A nanobody against a Campylobacter antibiotic biosynthesis monooxygenase

One leucine stands out at this site on Campylobacter antibiotic biosynthesis monooxygenase. It lies on a strand and offers a binder both a hydrophobic side chain and a backbone available for hydrogen bonding.

The target sequence, possibly a single domain: MIVVMNKFNIKNEFVDEFIERWKNRNSYLSSVDGFVEFHLLKASPETNYCVVSSFVKWQNFKSFENWTKSNEFKKAHANAGETAHMHFKNANLEIYEVVI

The starting nanobody: QVQLVESGGGLVQAGGSLRLSCAASGRTLNIPYYGWFRQAQGKEREFVATIFRGDGSTYYTNSVKGRFTISRDDATNTVYLQMNSLKPEDTAIYYCAALSALLPFPPMDEDWYNYWGQGTQVTVSS

The two are predicted to dock like this:
Amino acid sequence: MIVVMNKFNIKNEFVDEFIERWKNRNSYLSSVDGFVEFHLLKASPETNYCVVSSFVKWQNFKSFENWTKSNEFKKAHANAGETAHMHFKNANLEIYEVVI
Amino acid sequence: QVQLVESGGGLVQAGGSLRLSCAASGRTLNIPYYGWFRQAQGKEREFVATIFRGDGSTYYTNSVKGRFTISRDDATNTVYLQMNSLKPEDTAIYYCAALSALLPFPPMDEDWYNYWGQGTQVTVSS
């Protein structure tokens, strides 16, 4: 089992809107092979941004990799250009093995 | 940590071709995007091309469309920039870059990229 965290730096004025977009989007993740669970996480705010991260547990790395190639991934990202202005800086992808 | 090393730069006549390589090493499984940027003397660094590791989708700046091709070999963790029909205005230092994040849009701004090579010089003579 693995956990994939995709960490975004979101401009503080857009944090609530960014989270609402995630709550309202049609998530196709529950139908994806090897998907286990999803959370959206929010850190305490920094001066100019707040870290907002997806947390997705996958059965294995191959399942995650197959998802990035899938139509479900493309559908989930169909309106992506509408959110670029909300981002403060770069983002960070972290991959963990679940060991306990 | 990811290390990027560019090679294949050099001097070429206008209309010629050159292929740049970028060898990626380290924790490359976390890298969904690779890109090429360039910086001409006295100018800001500009986006050239990016490739998404997932489905192989590619994106180019307008001035190189139809002439340049970004590609990636997963087995060797090497990213390529095939440059055809080269022009003197393509003269620049070319940088390989990597982004450790999944974005819902192509990362065309250099500020997105976490890792950078040291660059390779391309000089196109008239």
């Amino acid at each position: 089992m693995i956990v994939v965290m995709n960490k975004f730096n979101i401009k503080n004025e857009f944090v609530d809107e960014f989270i609402e977009r995630w709550k309202n989007r049609n998530s196709y993740l529950s139908s994806v092979d090897g998907f286990v669970e999803f959370h959206l996480l929010k850190a305490s705010p920094e001066t100019n941004y707040c870290v907002v991260s997806s947390f997705v547990k996958w059965q294995n790395f191959k399942s995650f990799e197959n998802w990035t190639k899938s139509n479900e991934f493309k559908k989930a990202h169909a309106n992506a250009g509408e959110t670029a202005h909300m981002h403060f800086k770069n983002a960070n992808l972290e991959i963990y093995e679940v060991v306990i | 940590q990811v290390q990027l090393v560019e090679s294949g730069g050099g001097l070429v006549q206008a209309g010629g071709s050159l292929r740049l390589s970028c060898a990626a090493s380290g924790r490359t499984l976390n890298i969904p995007y690779y890109g090429w940027f360039r910086q001409a003397q006295g100018k800001e660094r500009e986006f050239v091309a990016t490739i998404f590791r997932g489905d192989g989708s590619t994106y180019y700046t307008n001035s190189v469309k139809g002439r340049f091709t970004i590609s990636r070999d997963d087995a060797t963790n090497t990213v390529y920039l095939q440059m055809n029909s080269l022009k003197p205005e393509d003269t620049a230092i070319y940088y390989c870059a990597a982004l450790s994040a999944l974005l819902p849009f192509p990362p065309m701004d250099e500020d997105w990229y976490n890792y950078w090579g040291q660059g390779t010089q391309v000089t196109v003579s008239s």

Numbering runs sequentially along each chain, with no antibody scheme. All structures, and the effect of every substitution, are inferred by computation rather than measured.

That leucine is the target's Leu93. At the start, the nanobody's Ser100 hydrogen-bonds to its backbone, while Pro32 and Leu102 lie against the residue. The rest of CDR3 spreads over neighbouring strands, helices and a loop, and CDR2 meets the target's helical Phe73 and Lys74.

The first step puts arginine in place of Leu99 and valine in place of Ser100, both in CDR3. Here the pair sharply lowers predicted binding. Leu99 only grazed the target's Ala91, whereas Ser100 anchored the loop to Leu93. The variant has no reliable pose, so the added charge and the lost hydroxyl both remain suspects.

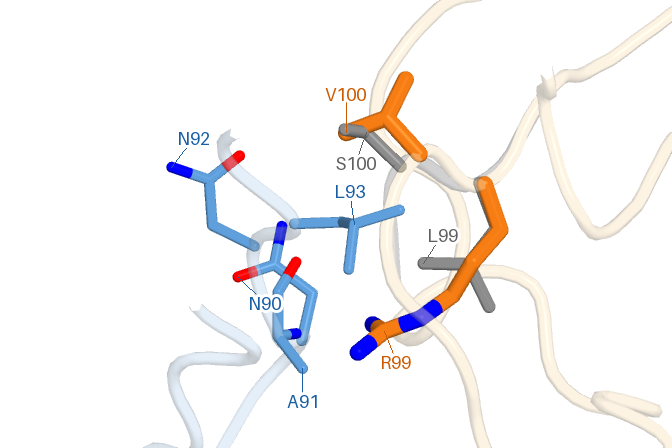
Arg99 and Val100 overlaid on the earlier pose near target residues Asn90 to Leu93, with old side chains gray, new ones orange and the target blue. The close-ups each come from a single predicted structure, whose polar contacts are dashed; only those that persist from model to model count as bonds in the text.

Given threonine in place of Ser100 and alanine in place of Pro104, also in CDR3, the model expects diminished binding. Thr100 keeps the backbone pairing with the target's Leu93, trading serine's other bond there for one to Asn92. Ala104 rests on the target's His77, as proline did. Small contacts are even gained elsewhere, so the contacts leave this loss unexplained.

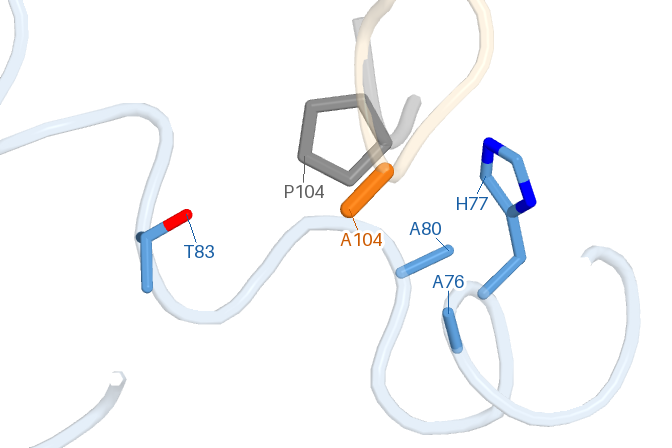
Alanine in place of Pro104, near the target's Ala76, His77 and Ala80.

With tyrosine in place of Pro104, the complex is predicted to form less readily. The ring reaches beyond the target's His77 to Phe8, Trp22 and Ala80, but the nanobody's Asn114 loses its hydrogen bond to the target's Ala91 backbone. Accommodating that bulk may displace the rest of CDR3.

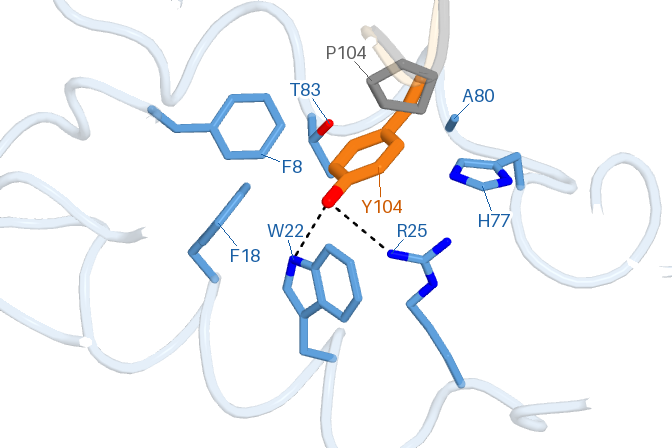
Tyrosine in place of Pro104, with the target's Phe8, Trp22, His77 and Ala80.

Our model suggests that threonine in place of Asn30, in CDR1, hardly affects recognition. Asparagine lay against the target's Ile95, and threonine touches Leu93 as well, but the nanobody's Pro32 lets go of Leu93. It looks like an even exchange, and the running best stays.

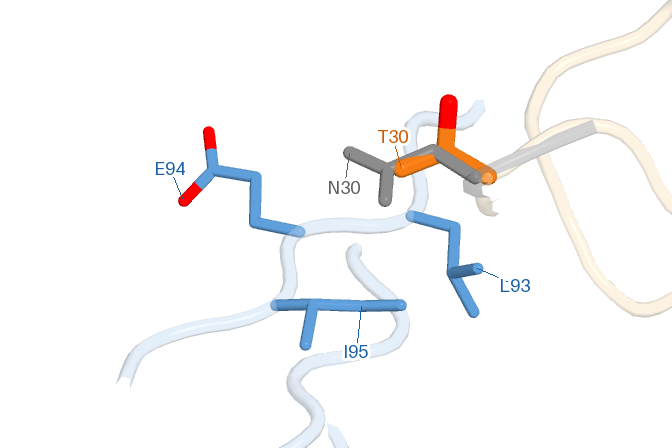
Threonine in place of Asn30, beside the target's Leu93, Glu94 and Ile95.

Here arginine in place of Leu29 in CDR1, with glycine in place of Ala101 in CDR3, raises predicted binding. Arginine's long aliphatic stem can cover the target's Phe61, much as leucine did. Glycine gives up alanine's packing on the target's Ala91 and Asn92, yet Ser100 gains a backbone bond to Asn92, and the nanobody's Asp109 forms a salt bridge with the target's Lys89. Removing a methyl may let the loop settle against the strand, though either substitution could be responsible. Both are carried forward.

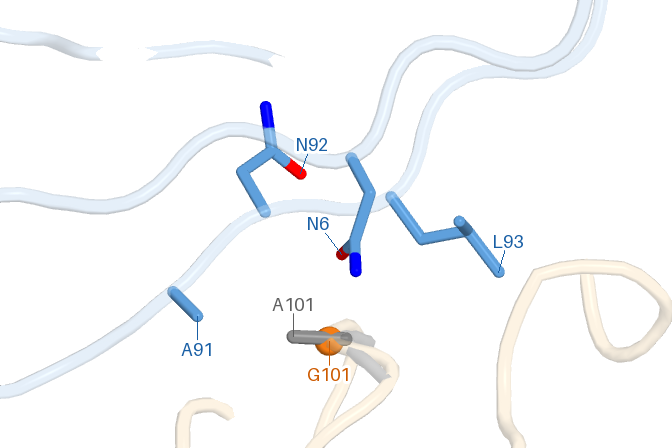
Glycine in place of Ala101, with the target's Asn6, Ala91, Asn92 and Leu93.

Given serine in place of the new Gly101, we would expect weaker binding. Serine adds a hydrogen bond to the target's Asn6 and touches Ala91, but Ser100 loses its backbone bond to Asn92, and the nanobody's Trp112 leaves the target's Asn90. As with alanine, a side chain here seems to hold the backbones apart.

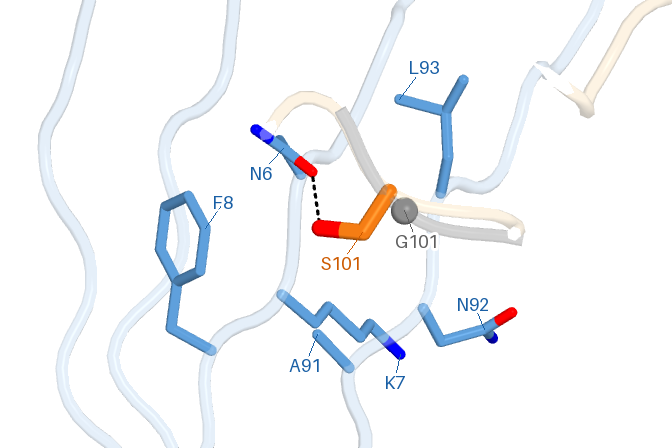
Serine in place of Gly101, near the target's Asn6, Ala91 and Asn92.

With phenylalanine in place of Leu102 and valine in place of Pro104, the modelled complex forms far less readily. Leu102 nestled against the target's Phe64 and Phe73; the ring keeps those contacts and adds Asn6, Thr68 and Leu93. Val104 retains His77 but loses Ala80, and the nanobody's Pro32 comes off Leu93. Crowding is plausible, but cannot be pinned on either substitution alone.

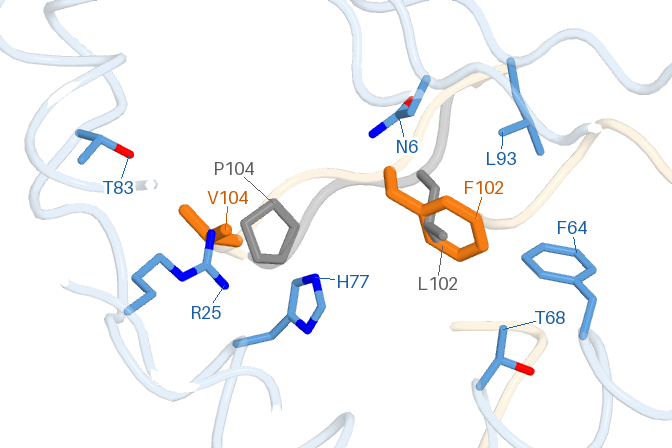
Phenylalanine in place of Leu102 and valine in place of Pro104, with the target's Asn6, Phe64, Thr68, His77 and Leu93.

The model suggests that methionine in place of Pro32, in CDR1, enhances recognition. Proline reached only the target's Leu93, while the longer, flexible methionine spans Leu93 and Phe64. The nanobody's Asn30 now also meets Leu93, and Leu102 meets Trp67. Filling this hydrophobic patch apparently outweighs losing Ser100's backbone bond to Asn92 and Pro104's contact with Ala80. Met32 joins the running best.

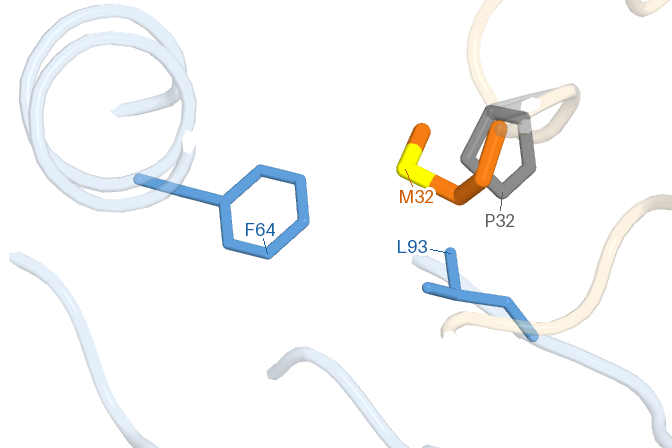
Methionine in place of Pro32, with the target's Phe64 and Leu93.

Here lysine in place of Leu102 greatly lowers predicted binding. Leucine sat against the target's Trp67 and Phe73, its backbone bonded to Asn6; with lysine, no dependable pose emerges. The likely reason is the cost of burying a charge in an aromatic pocket.

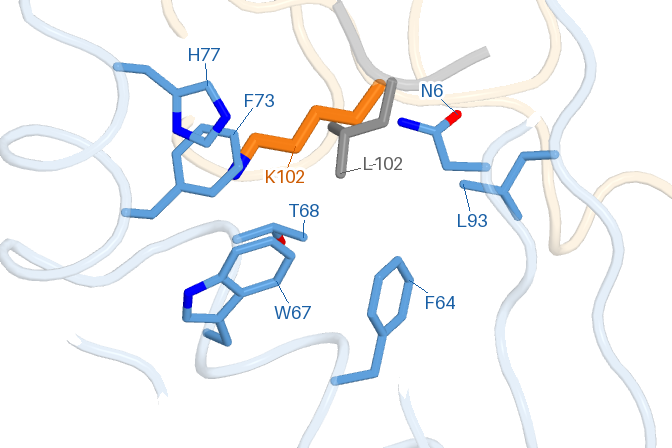
Lysine in place of Leu102, overlaid on the earlier pose among the target's Asn6, Phe64, Trp67 and Phe73.

Given tyrosine in place of Arg53 in CDR2 and leucine in place of Ser100, the model expects poorer binding. Tyrosine packs and hydrogen-bonds with the target's Glu65, which arginine barely reached. Leu100 keeps the backbone pairing with Leu93 but has no hydroxyl for the bond serine now makes to Asn92. That loss may matter, although the two effects are not separated.

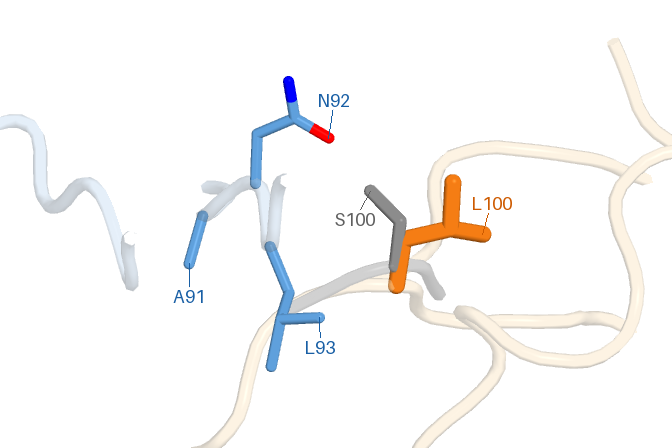
Leucine in place of Ser100, along the target's Ala91, Asn92 and Leu93.

With tyrosine in place of both Phe105 and Asn114 in CDR3, the complex is expected to form less readily. Tyr105 still covers the target's helical Ala80, Gly81 and Ala84 but loses His87. Tyr114 merely brushes the target's Asn90, forfeiting asparagine's hydrogen bond to the Ala91 backbone. Either loss could count, and Leu102's renewed contact with Leu93 does not compensate.

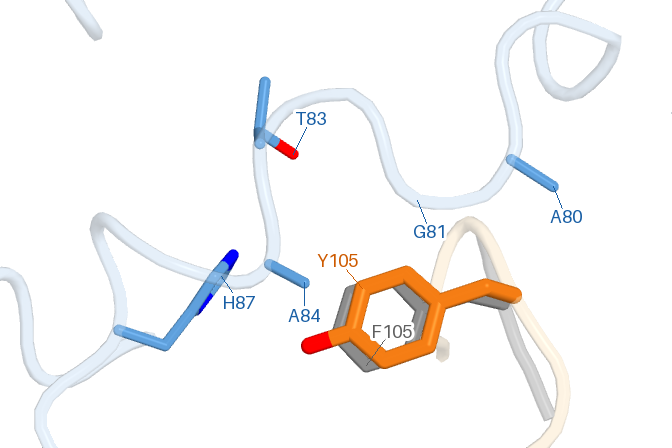
Tyrosine in place of Phe105, with the target's Ala80, Gly81, Ala84 and His87.

Threonine in place of Asn30 returns, now alongside Arg29 and Met32, and the model suggests essentially unchanged recognition. Threonine preserves the packing on the target's Leu93 and Ile95 but drops asparagine's hydrogen bond to the Leu93 backbone. Met32 also leaves Leu93, and Ser100 leaves Asn92. These losses surprisingly cost little, and Asn30 stays.

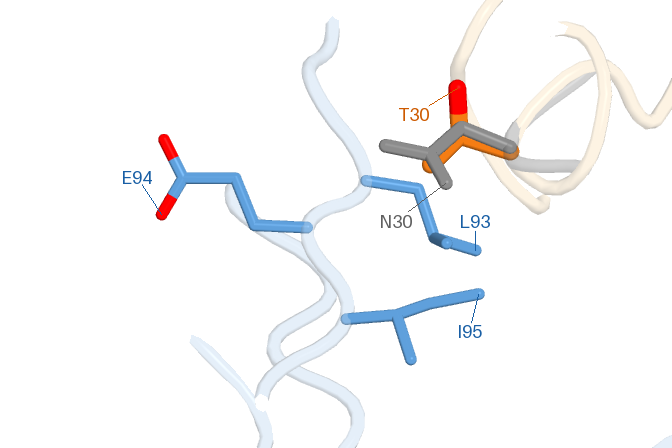
Threonine in place of Asn30, next to the target's Leu93, Glu94 and Ile95.

Here histidine in place of Asn30, with tyrosine in place of Arg53, lowers predicted binding. Histidine loses the backbone hydrogen bond and, unlike threonine, most of the packing on the target's Leu93 and Ile95, perhaps because its ring fits poorly. Tyr53 again bonds to the target's Glu65, and since it appears in two weaker pairs, it too may be at fault.

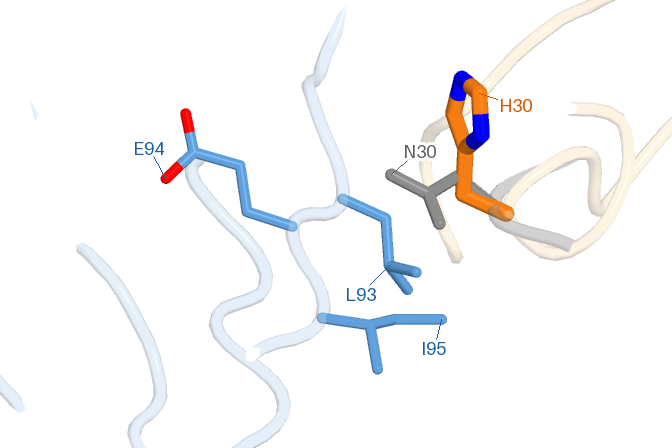
Histidine in place of Asn30, beside the target's Leu93, Glu94 and Ile95.

Given leucine back in place of Arg29 and threonine in place of Phe105, binding is expected to diminish. Leucine keeps the target's Phe61 but not Ile95, which arginine has come to reach. Thr105 touches only Ala80, leaving the target's Gly81, Ala84 and His87. A broad ring probably suits this shallow helical surface better, though both positions lose contact.

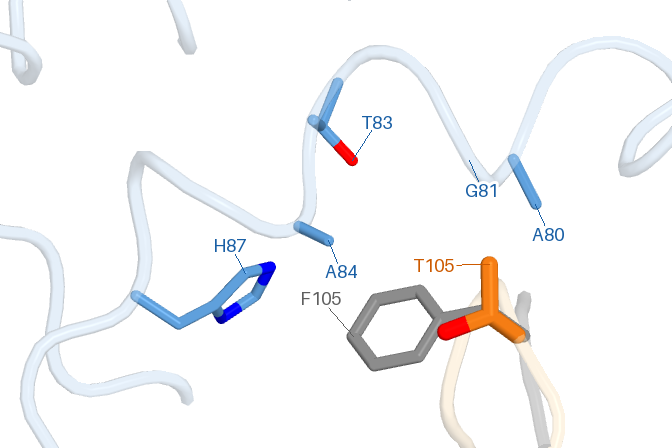
Threonine in place of Phe105, with the target's Ala80, Gly81, Ala84 and His87.

With tyrosine in place of Arg29 and lysine in place of Arg53, the predicted complex forms less readily. Tyr29 holds the target's Ile95 but leaves Phe61, and Lys53 makes no lasting contact where arginine skimmed Phe61 and Glu65. Ser100 also loses its bond to Asn92. Arginine's reach may help at either position.

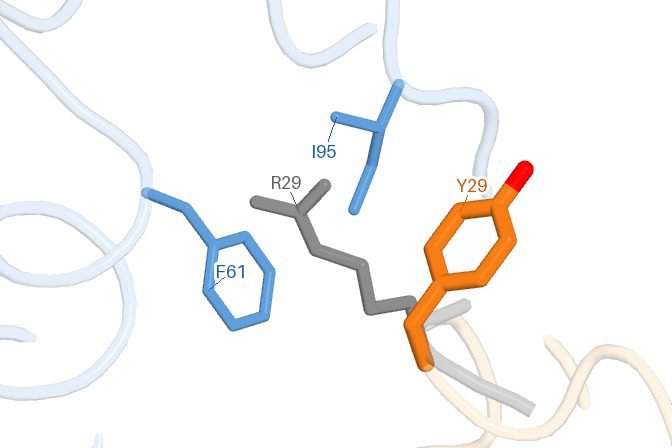
Tyrosine in place of Arg29, with the target's Phe61 and Ile95.

Our model suggests that glycine in place of Pro104 and phenylalanine in place of Tyr113, both in CDR3, enhance recognition. Glycine only skims the target's His77, where proline packed, and Phe113 grazes Asn90, where tyrosine had no stable contact. Ser100 loses its backbone pairing with Leu93, and Phe105 leaves His87, so the contacts do not explain the gain. Glycine may relieve strain in the loop, but neither substitution is tested alone. Both enter the running best.

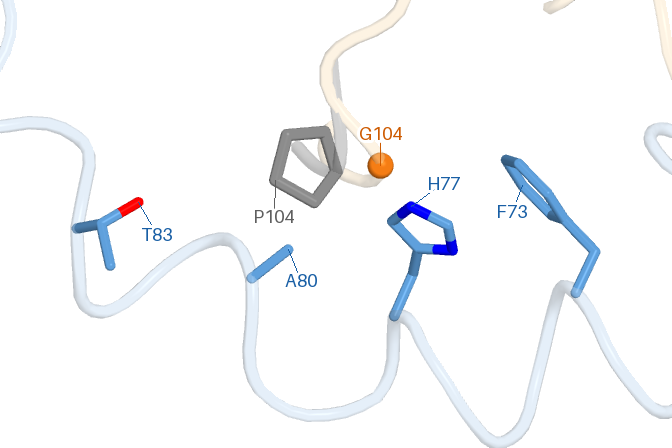
Glycine in place of Pro104, near the target's Phe73, His77 and Ala80.

Here valine in place of Ser100, on its own, lowers predicted binding. Serine's hydrogen bonds to the target's Asn92 and the Leu93 backbone give way to backbone pairing with Leu93 alone. The nanobody's Asp109 and Asp111 also release the target's Lys89, breaking the salt bridge. A small, unbranched hydroxyl side chain seems to position the loop, which would also fit the threonine and leucine results.

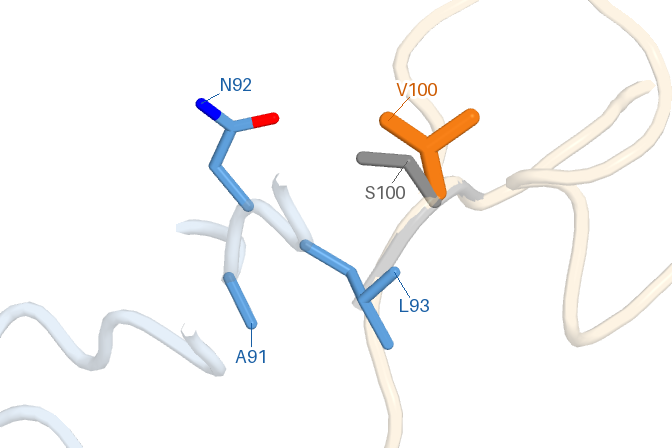
Valine in place of Ser100, along the target's Ala91, Asn92 and Leu93.

Given asparagine in place of Leu99 and valine in place of Leu102, the model expects greatly diminished binding. Position 99 remains peripheral. Val102 keeps the backbone bond to the target's Asn6 and touches Phe73, but loses Phe64 and Trp67, while Asn30's packing on Leu93 and Asp109's on Lys89 also go. An underfilled pocket is a likely cause, though a polar residue at 99 could disturb the loop itself.

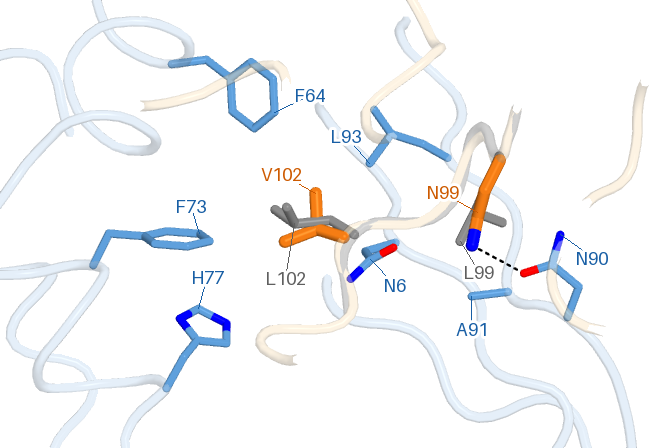
Valine in place of Leu102 and asparagine in place of Leu99, with the target's Asn6, Phe64, Phe73 and Ala91.

The best design overall carries Arg29, Met32, Gly101, Gly104 and Phe113. It has a confidently modelled interface and is predicted to bind far better than the starting nanobody.

Its sequence: QVQLVESGGGLVQAGGSLRLSCAASGRTRNIMYYGWFRQAQGKEREFVATIFRGDGSTYYTNSVKGRFTISRDDATNTVYLQMNSLKPEDTAIYYCAALSGLLGFPPMDEDWFNYWGQGTQVTVSS

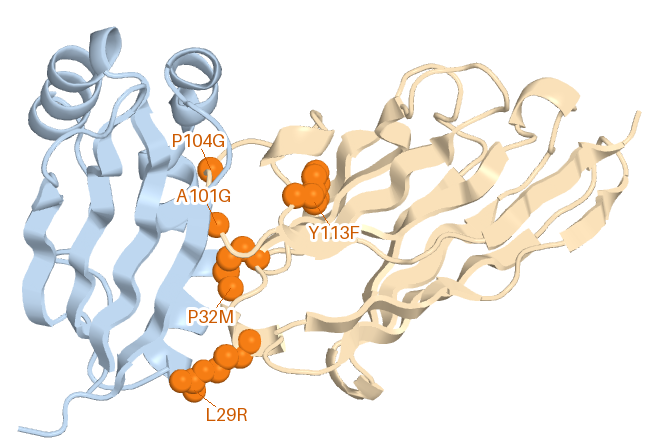
The final complex, with the target pale blue, the nanobody pale orange and side chains that differ from the start as orange spheres.

For this target, the predictions favor a hydrophobic core beside a hydrogen-bonded strand. The nanobody's Leu102 fills the pocket formed by the target's Phe64, Trp67 and Phe73, and Met32 bridges Phe64 and Leu93. Along the strand, they favor serine at nanobody position 100, glycine at 101, and a compact asparagine or threonine at 30. Around this core, the nanobody's Phe105 covers the helix at Ala80, Arg29 lies on Phe61, Phe52 on Phe73 and Trp112 on the loop around Lys89, while Asn114 bonds to the Ala91 backbone. Its Arg53, Asp55 and Asp109 form salt bridges with the target's Glu65, Lys74 and Lys89, respectively. Gly104 and Phe113 are favored as a pair.

The predictions argue against charge at nanobody position 102, valine at 100, serine at 101 and tyrosine at 104. Less certainly, since these came paired with other substitutions, they disfavor resizing Leu102 or replacing Leu99 or Phe105. Extra contacts from one side chain seem worth little here if they unseat the rest of CDR3.